Target, the acyl-coenzyme A thioesterase THEM4 from an unclassified Desulfotomaculum: MEDRRNNLCIACSSSNPNGFHVEFKLQDNVCRAYFTAGENHQGRNGLMHGGLISTLLDEAMGQLLWSQNKIAVTAEMKISFSLPVSIGEKLLIEARETDSSRRLCKLSAAITLPDEKQAVTAEGKFLPAKLQ

Starting design, a 76-residue minibinder: DDDEREPDPADATLYIRLRRDGDLLVFDMRMTYRRRGRRETVTYSEAVPVAGDLYAFLAESRGNLLALLLAFASFF

Backbone model:
Amino acid sequence: MEDRRNNLCIACSSSNPNGFHVEFKLQDNVCRAYFTAGENHQGRNGLMHGGLISTLLDEAMGQLLWSQNKIAVTAEMKISFSLPVSIGEKLLIEARETDSSRRLCKLSAAITLPDEKQAVTAEGKFLPAKLQ
Amino acid sequence: DDDEREPDPADATLYIRLRRDGDLLVFDMRMTYRRRGRRETVTYSEAVPVAGDLYAFLAESRGNLLALLLAFASFF
């Protein structure tokens, strides 16, 4: 039985008509998905748009927190672009928790190219919140 | 693109901080990139009102974050 609540995630929600329709799977405390960018995700010169890359990484980290029943607000994010990401490449997107305290959750995420090089990495700090 | 080199998409760092300032949610963005062999930094900030309960706050912060990330194209 599966009940997905109001999901505002642009990358994975079927309720968002412009979403990526990416299915994240949680296994062994790693949130993982594959994604191949099409021409409608292009920024310039056959490259995937940097903002969309950043959105995927943010969503991967958020999905990991959600799977842990944590509602949290992104407080900081650092995204490092090391290699170009071309349209048509099958990307591996992964997120994991790197440190967690009572006041702050630290996560990391990466996009890995088919040749196993990490093209883009992210580090995020999230503040826990309560639904009221 | 014949007059000015675009930033190198494979040598850039985007830093984003979200903070609350009273009734405002503030997005601070800094991008450091390489252009013509030199490192350059641009900053951007935007503030929006926070309305209502925590769920509305989270929905607004995610929407505004996504809008900022999509505007990122101006640097690539």

The site has three parts. The binder's first strand pairs with the target strand running from A75 to F81. Its helix lies across target H49 to E59 and reaches target I71 and V73, with binder R62 forming salt bridges to target D58 and E59. Its N-terminal loop and C-terminal residue meet the target loop at R44. All structures and binding outcomes described here are computed predictions, not measurements. Mutations always refer to the binder, and each variant is built on and compared with the current lead, initially the starting design.

## Variant 1: A12S/A73G

A12, in the first strand, pairs with the backbone of target F81 and rests against that residue, while A73, in the helix, contacts target H49. The double mutation is predicted to strengthen binding and becomes the current lead. S12 keeps the backbone hydrogen bond, G73 only grazes target H49, G50 and G51, and binder T13 gains contact with target S80, although binder P9 and A10 lose contacts. Glycine may let the helix settle closer, but neither mutation is tested alone.

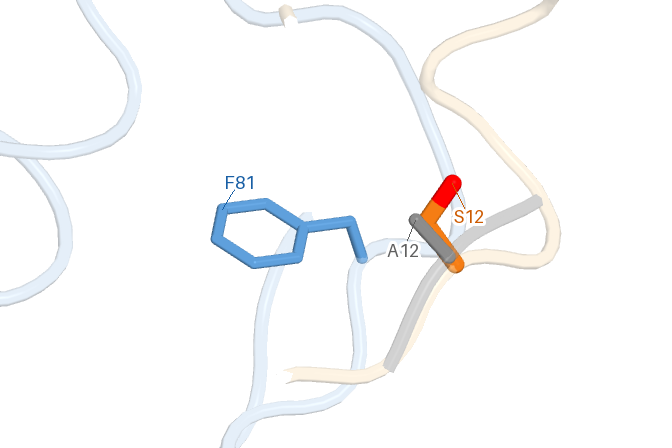
A12S beside target F81, with the old side chain in gray, the new one in orange and the target in blue. These views use one predicted model apiece and draw its polar contacts as dashes; only those that persist from model to model count as bonds in the text.

## Variant 2: E6Y/V48F

In the current lead, neither E6 in the N-terminal loop nor V48 in the third strand holds a consistent target contact. Predicted binding strengthens, and both mutations are carried forward. Y6 lies against target R44 and binder Y55 reaches target L131, while F48 stays off the interface. An aromatic ring suits the flat, charged end of arginine, making Y6 the likelier contributor, though its effect is not isolated.

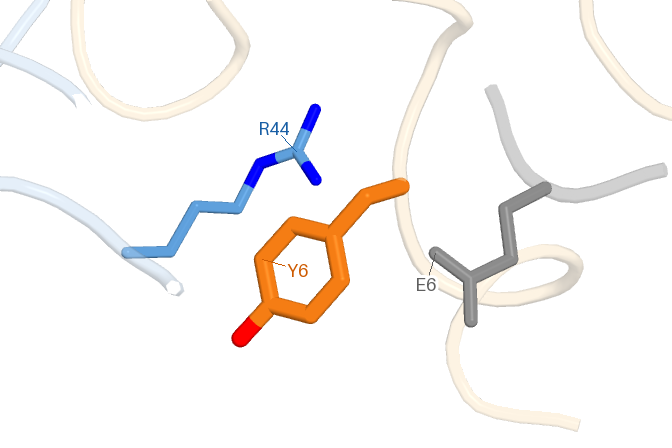
E6Y beside target R44, with the old binder laid onto the new pose.

## Variant 3: P7A

The loop residue P7 hydrogen-bonds through its backbone to target R44. Alanine leaves predicted binding about the same, and the lead is unchanged. A7 has no lasting contact, and binder Y55 leaves target L131, which suggests that neither interaction contributes much here.

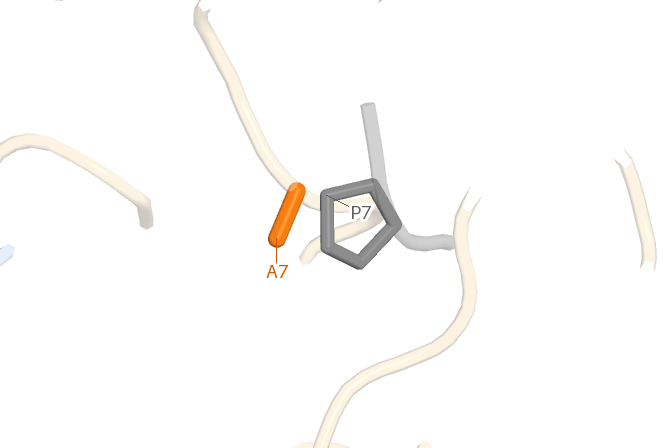
P7A, with no target residue near enough to be drawn.

## Variant 4: P9W/I16H

P9, in the loop, touches target P84, and I16, in the first strand, both pairs with and leans on target M77. Together the mutations are predicted to weaken binding greatly and are discarded. W9 contacts target F81, L83 and P84, and H16 retains the M77 interactions, but the binder shifts and its Y6 and P7 lose target R44. The bulky tryptophan may displace the loop, or the polar histidine may be a poor neighbor for methionine.

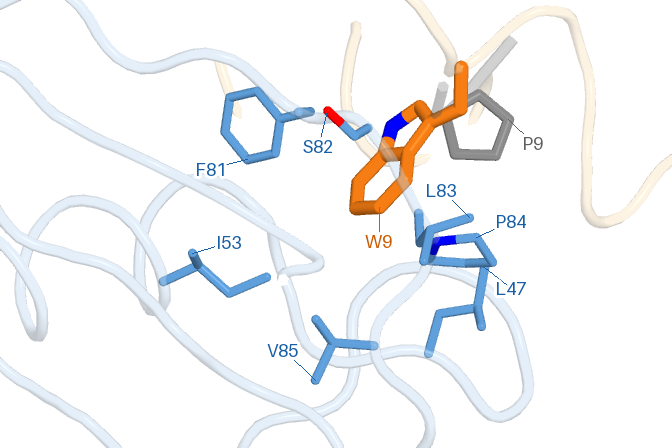
P9W among target L47, I53 and F81 to V85.

## Variant 5: Y15F

Y15, in the first strand, lies against target E76 and K78 and hydrogen-bonds to E76. Removing its hydroxyl makes little difference to predicted binding, so the lead keeps tyrosine. F15 still contacts both residues, and the lost hydrogen bond appears dispensable.

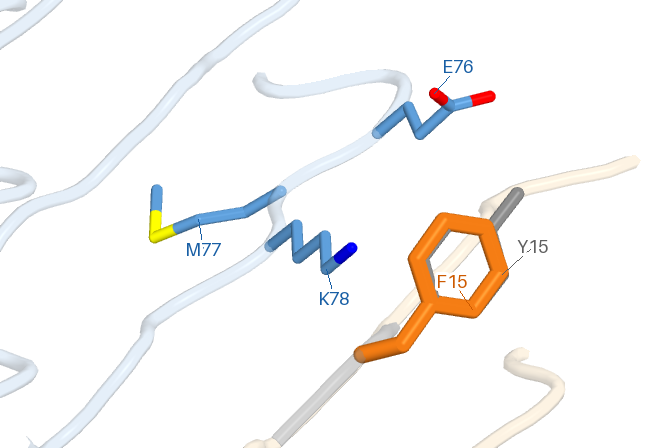
Y15F beside target E76, M77 and K78.

## Variant 6: A10S

A10, just before the first strand, only brushes target F81 and S82. Binding is predicted to stay about level with serine, which is not adopted. S10 makes fuller contact with target S82, while binder Y55 loses target L131. These changes may be minor, or may offset each other.

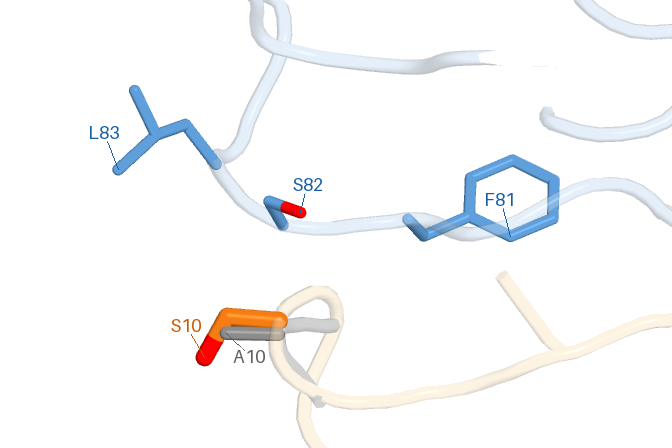
A10S beside target F81, S82 and L83.

## Variant 7: L69N

L69, in the helix, sits against target S54. Asparagine is predicted to weaken binding sharply, and leucine stays. N69 scarcely reaches target G51 and S54, and binder T13 and L65 lose their contacts with target S80 and T74, respectively. A shorter, polar side chain probably fills this space poorly and sheds water without gaining hydrogen bonds in return.

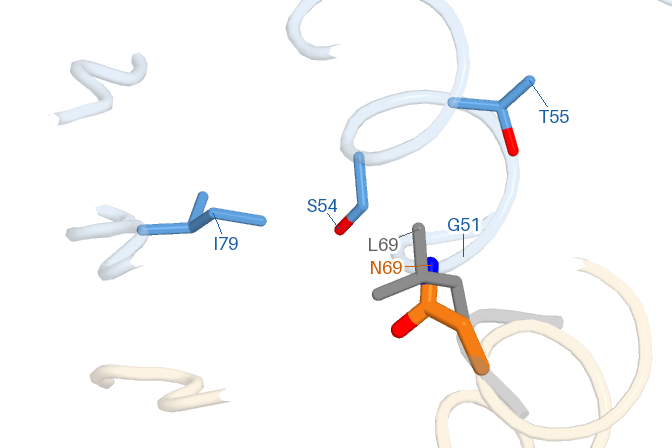
L69N among target G51, S54, T55 and I79.

## Variant 8: A10G

This mutation removes the methyl group of A10, a residue in marginal contact with target F81 and S82. It is predicted to strengthen binding and joins the current lead. G10 touches the same residues just as lightly, and elsewhere binder S74 gains contact with target H49. The local contacts do not explain the gain, although glycine may ease the turn into the paired strand.

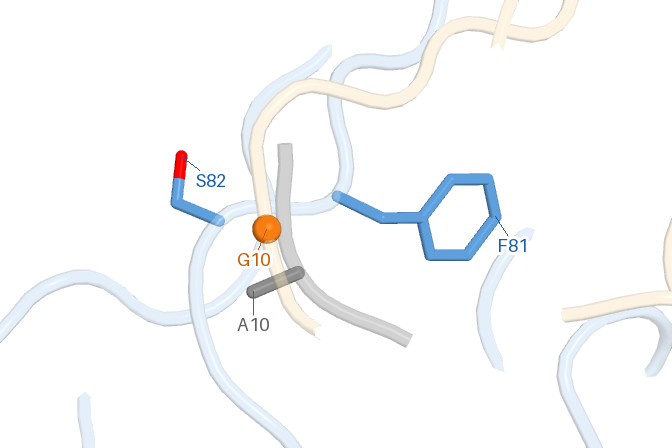
A10G beside target F81 and S82.

## Variant 9: S61D/L69M/F76I

In the helix, S61 grazes target V73 and L69 contacts target S54, while the terminal F76 rests on target F81. Predicted binding is much weaker, and the variant is dropped. D61 has no stable partner, M69 touches target S54 and D58, and I76 touches target G50 and F81. Binder G73 loses a backbone hydrogen bond that it makes to target G51 in the lead, and two strand contacts also disappear. A charge near valine or altered helix packing could be responsible, but the effects cannot be separated.

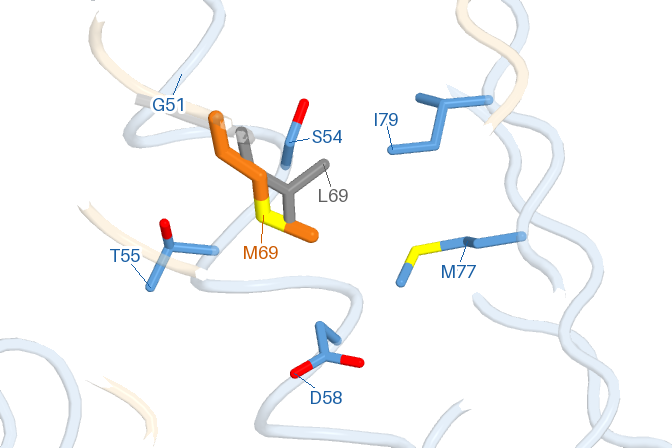
L69M among target G51, S54, T55, D58, M77 and I79.

## Variant 10: P7A/L18Q/S45R

P7 now only skims target R44, L18 in the first strand pairs with and leans on target A75, and S45 in the third strand lies off the interface. The combination is predicted to strengthen binding and becomes the current lead. Q18 keeps the pairing and adds a hydrogen bond to the backbone of target T74. The A7 backbone bonds to target R44, and R45 finds no partner. Since P7A alone was neutral in an earlier lead, Q18 is a plausible but unproven source of the gain.

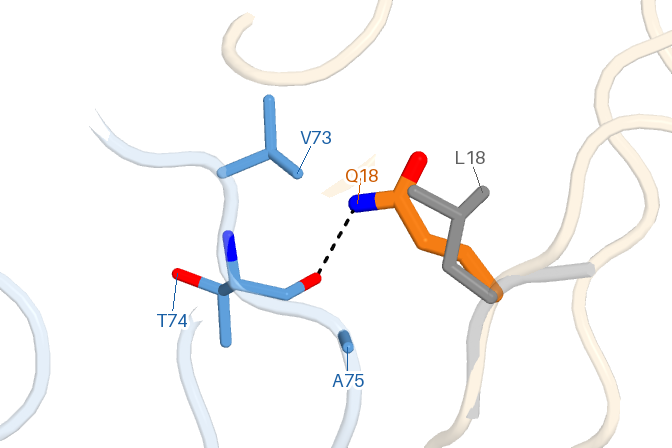
L18Q beside target V73, T74 and A75.

## Variant 11: Y6R/S12A

Y6 lies against target G43 and R44, and S12 pairs with the backbone of target F81. The two mutations are predicted to weaken binding substantially, and neither is kept. R6 makes only glancing contact with target N45, whereas A12 preserves the pairing. Losing the ring and placing a positive charge near target R44 is a likely cause, though the loss of serine may contribute.

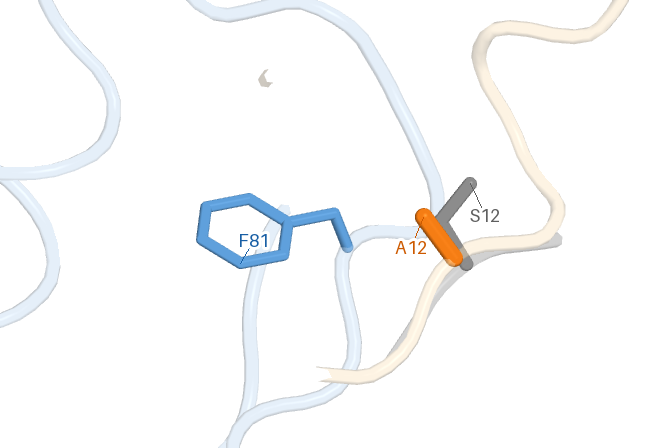
S12A beside target F81.

## Variant 12: L54P/S61A

In the helix, L54 contacts target K130 and L131, and S61 lightly touches target V73. Predicted binding is essentially unchanged, and the lead stands. P54 keeps only the L131 contact, A61 remains marginal, and binder F57 loses target V73, while binder L14 and Q18 gain contacts. Proline usually disrupts helices but may be tolerated this near the start of one.

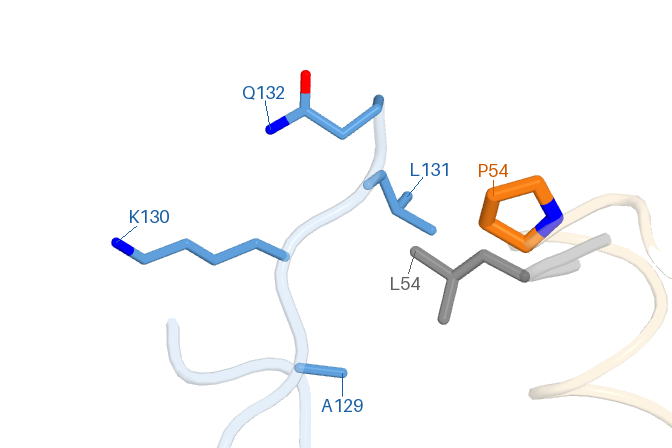
L54P beside target A129, K130, L131 and Q132.

## Variant 13: R5D/Y55A

Neither R5 in the loop nor Y55 in the helix has a persistent target contact in the current lead. The variant is predicted to bind about as well and is not carried forward. D5 and A55 also lack partners, although binder Y6 gains a hydrogen bond to the backbone of target G43. Tolerance of both a charge reversal and a lost ring suggests that these positions are peripheral.

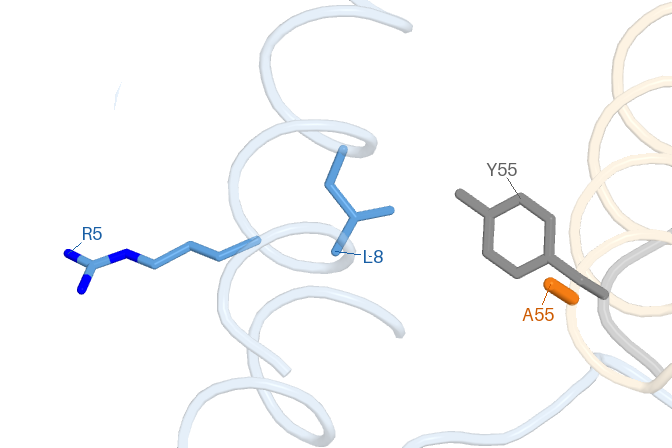
Y55A with target R5 and L8.

## Variant 14: Y6V/S12A/G73A

Y6 covers target G43 and R44, while S12 and G73 make backbone hydrogen bonds to target F81 and G51, respectively. A large loss of binding is predicted, and the lead is retained. V6 touches only target R44, A12 stays paired, and A73 contacts target H49 but lacks the bond to G51. A methyl group at position 73 may hold the helix away, and valine covers less of the loop. S12A is shared with variant 11, so it may also play a part.

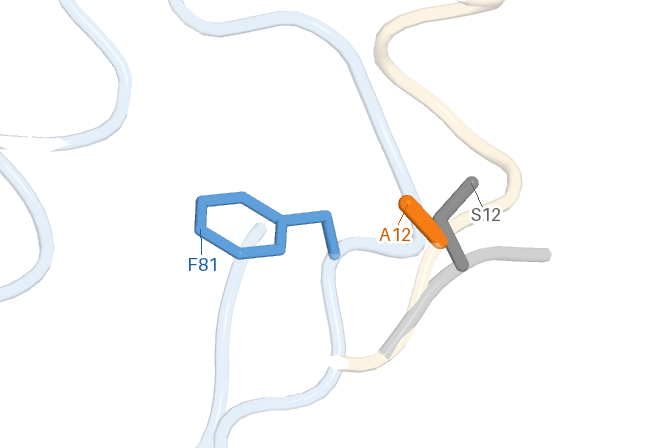
S12A next to target F81.

## Variant 15: E4D

E4, near the N-terminus, has no regular partner on the target. Shortening it has no clear effect on predicted binding, and the lead keeps glutamate. D4 also makes no lasting contact, consistent with a conservative change outside the interface.

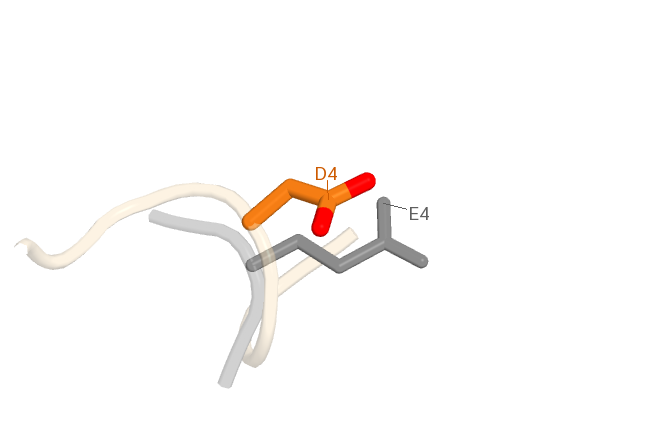
E4D, with no target residue close enough to show.

## Variant 16: R17K/G73W/F76W

R17, in the first strand, brushes target A75 and E76, and G73 bonds to the backbone of target G51. F76 rests on target F81 and bonds through its backbone to target R44. These mutations are predicted to weaken binding severely and are rejected. K17 contacts target E76, and W73 spreads over target H49, G50, G51 and F81 but loses the backbone bond, while W76 disengages. Tryptophan at position 73 may wedge the helix end away despite its broader contact, although it is not tested alone.

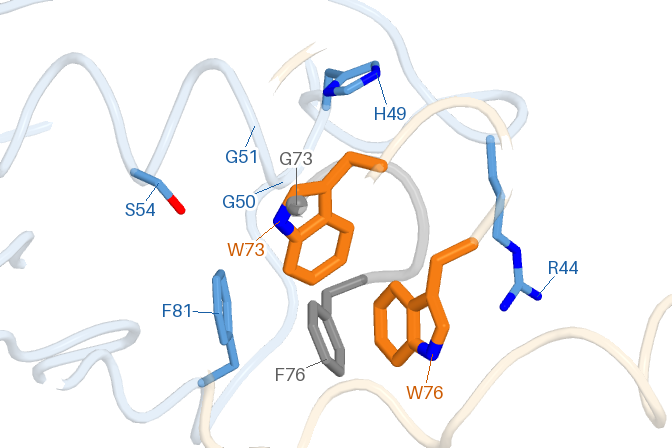
G73W and F76W among target R44, H49, G50, G51, S54 and F81.

## Variant 17: Y6W

Y6, which lies against target G43 and R44, is exchanged for a larger aromatic residue. Predicted binding weakens, so tyrosine remains. W6 touches the same two residues, but binder F76 loses its backbone hydrogen bond to target R44. The larger ring may disturb the arrangement that lets both ends of the binder share this arginine.

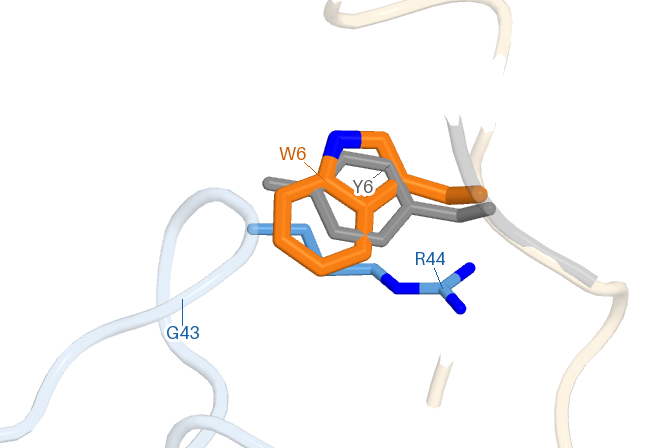
Y6W beside target G43 and R44.

## Variant 18: L69Q

In the current lead, L69 sits against target S54, T55 and D58. Glutamine is predicted to weaken binding greatly and is not adopted. Q69 keeps the S54 contact and hydrogen-bonds to target T55, but it no longer reaches target D58, and binder F76 loses its bond to target R44. Taken with L69N, this suggests that the position needs nonpolar packing, which a new hydrogen bond does not replace.

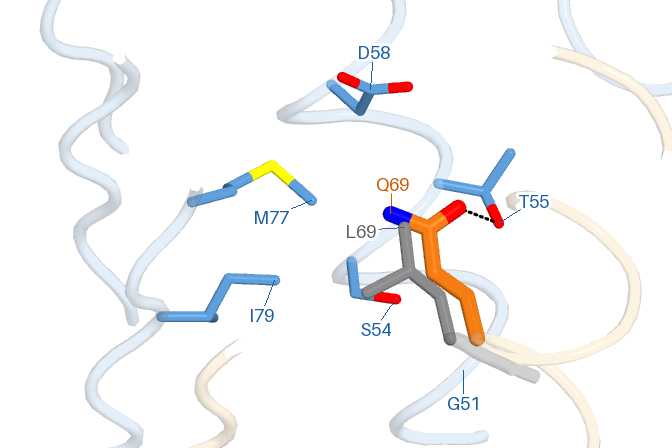
L69Q among target G51, S54, T55, D58, M77 and I79.

## What the predictions favor

The best design is variant 10, which carries E6Y/P7A/A10G/A12S/L18Q/S45R/V48F/A73G. It is predicted to bind far more strongly than the starting design, and its interface is modelled with confidence.

Final sequence: DDDERYADPGDSTLYIRQRRDGDLLVFDMRMTYRRRGRRETVTYREAFPVAGDLYAFLAESRGNLLALLLAFGSFF

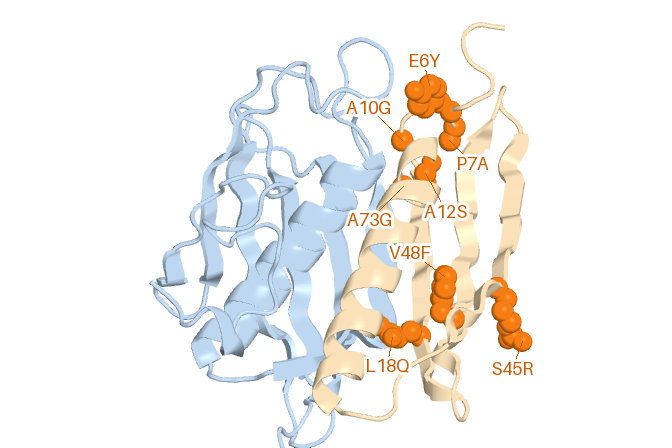
The whole final complex, with the target in pale blue, the binder in pale orange and the side chains that differ from the start as orange spheres.

The predictions favor a binder strand, D11 to Q18, whose backbone pairs with target F81, I79, M77 and A75. Glycine at position 10 is preferred to alanine or serine, and either tyrosine or phenylalanine serves at position 15. Serine at 12, isoleucine at 16 and a glutamine at 18 that reaches the backbone of target T74 are supported only by combined mutations.

On the binder helix, the clearest preference is for leucine at position 69, against target S54, T55 and D58. Glycine at 73 appears to allow a close approach to target G51, again on evidence from combinations. The salt bridges of binder R62 and the packing of L65, L66 and L70 also form part of the interface but are untested. Around target R44, the predictions favor binder Y6, with the backbone of binder F76 bonded to the same arginine and its ring on target F81.

Binder positions 4, 5, 54 and 55 tolerate the changes tried. The predictions disfavor polar amides at 69 and tryptophan at 6, as well as the combinations that remove the ring at 6, put aspartate at 61, or introduce tryptophan at 9, 73 or 76. At this site, side chains that preserve the backbone fit appear more useful than larger ones that touch more of the target.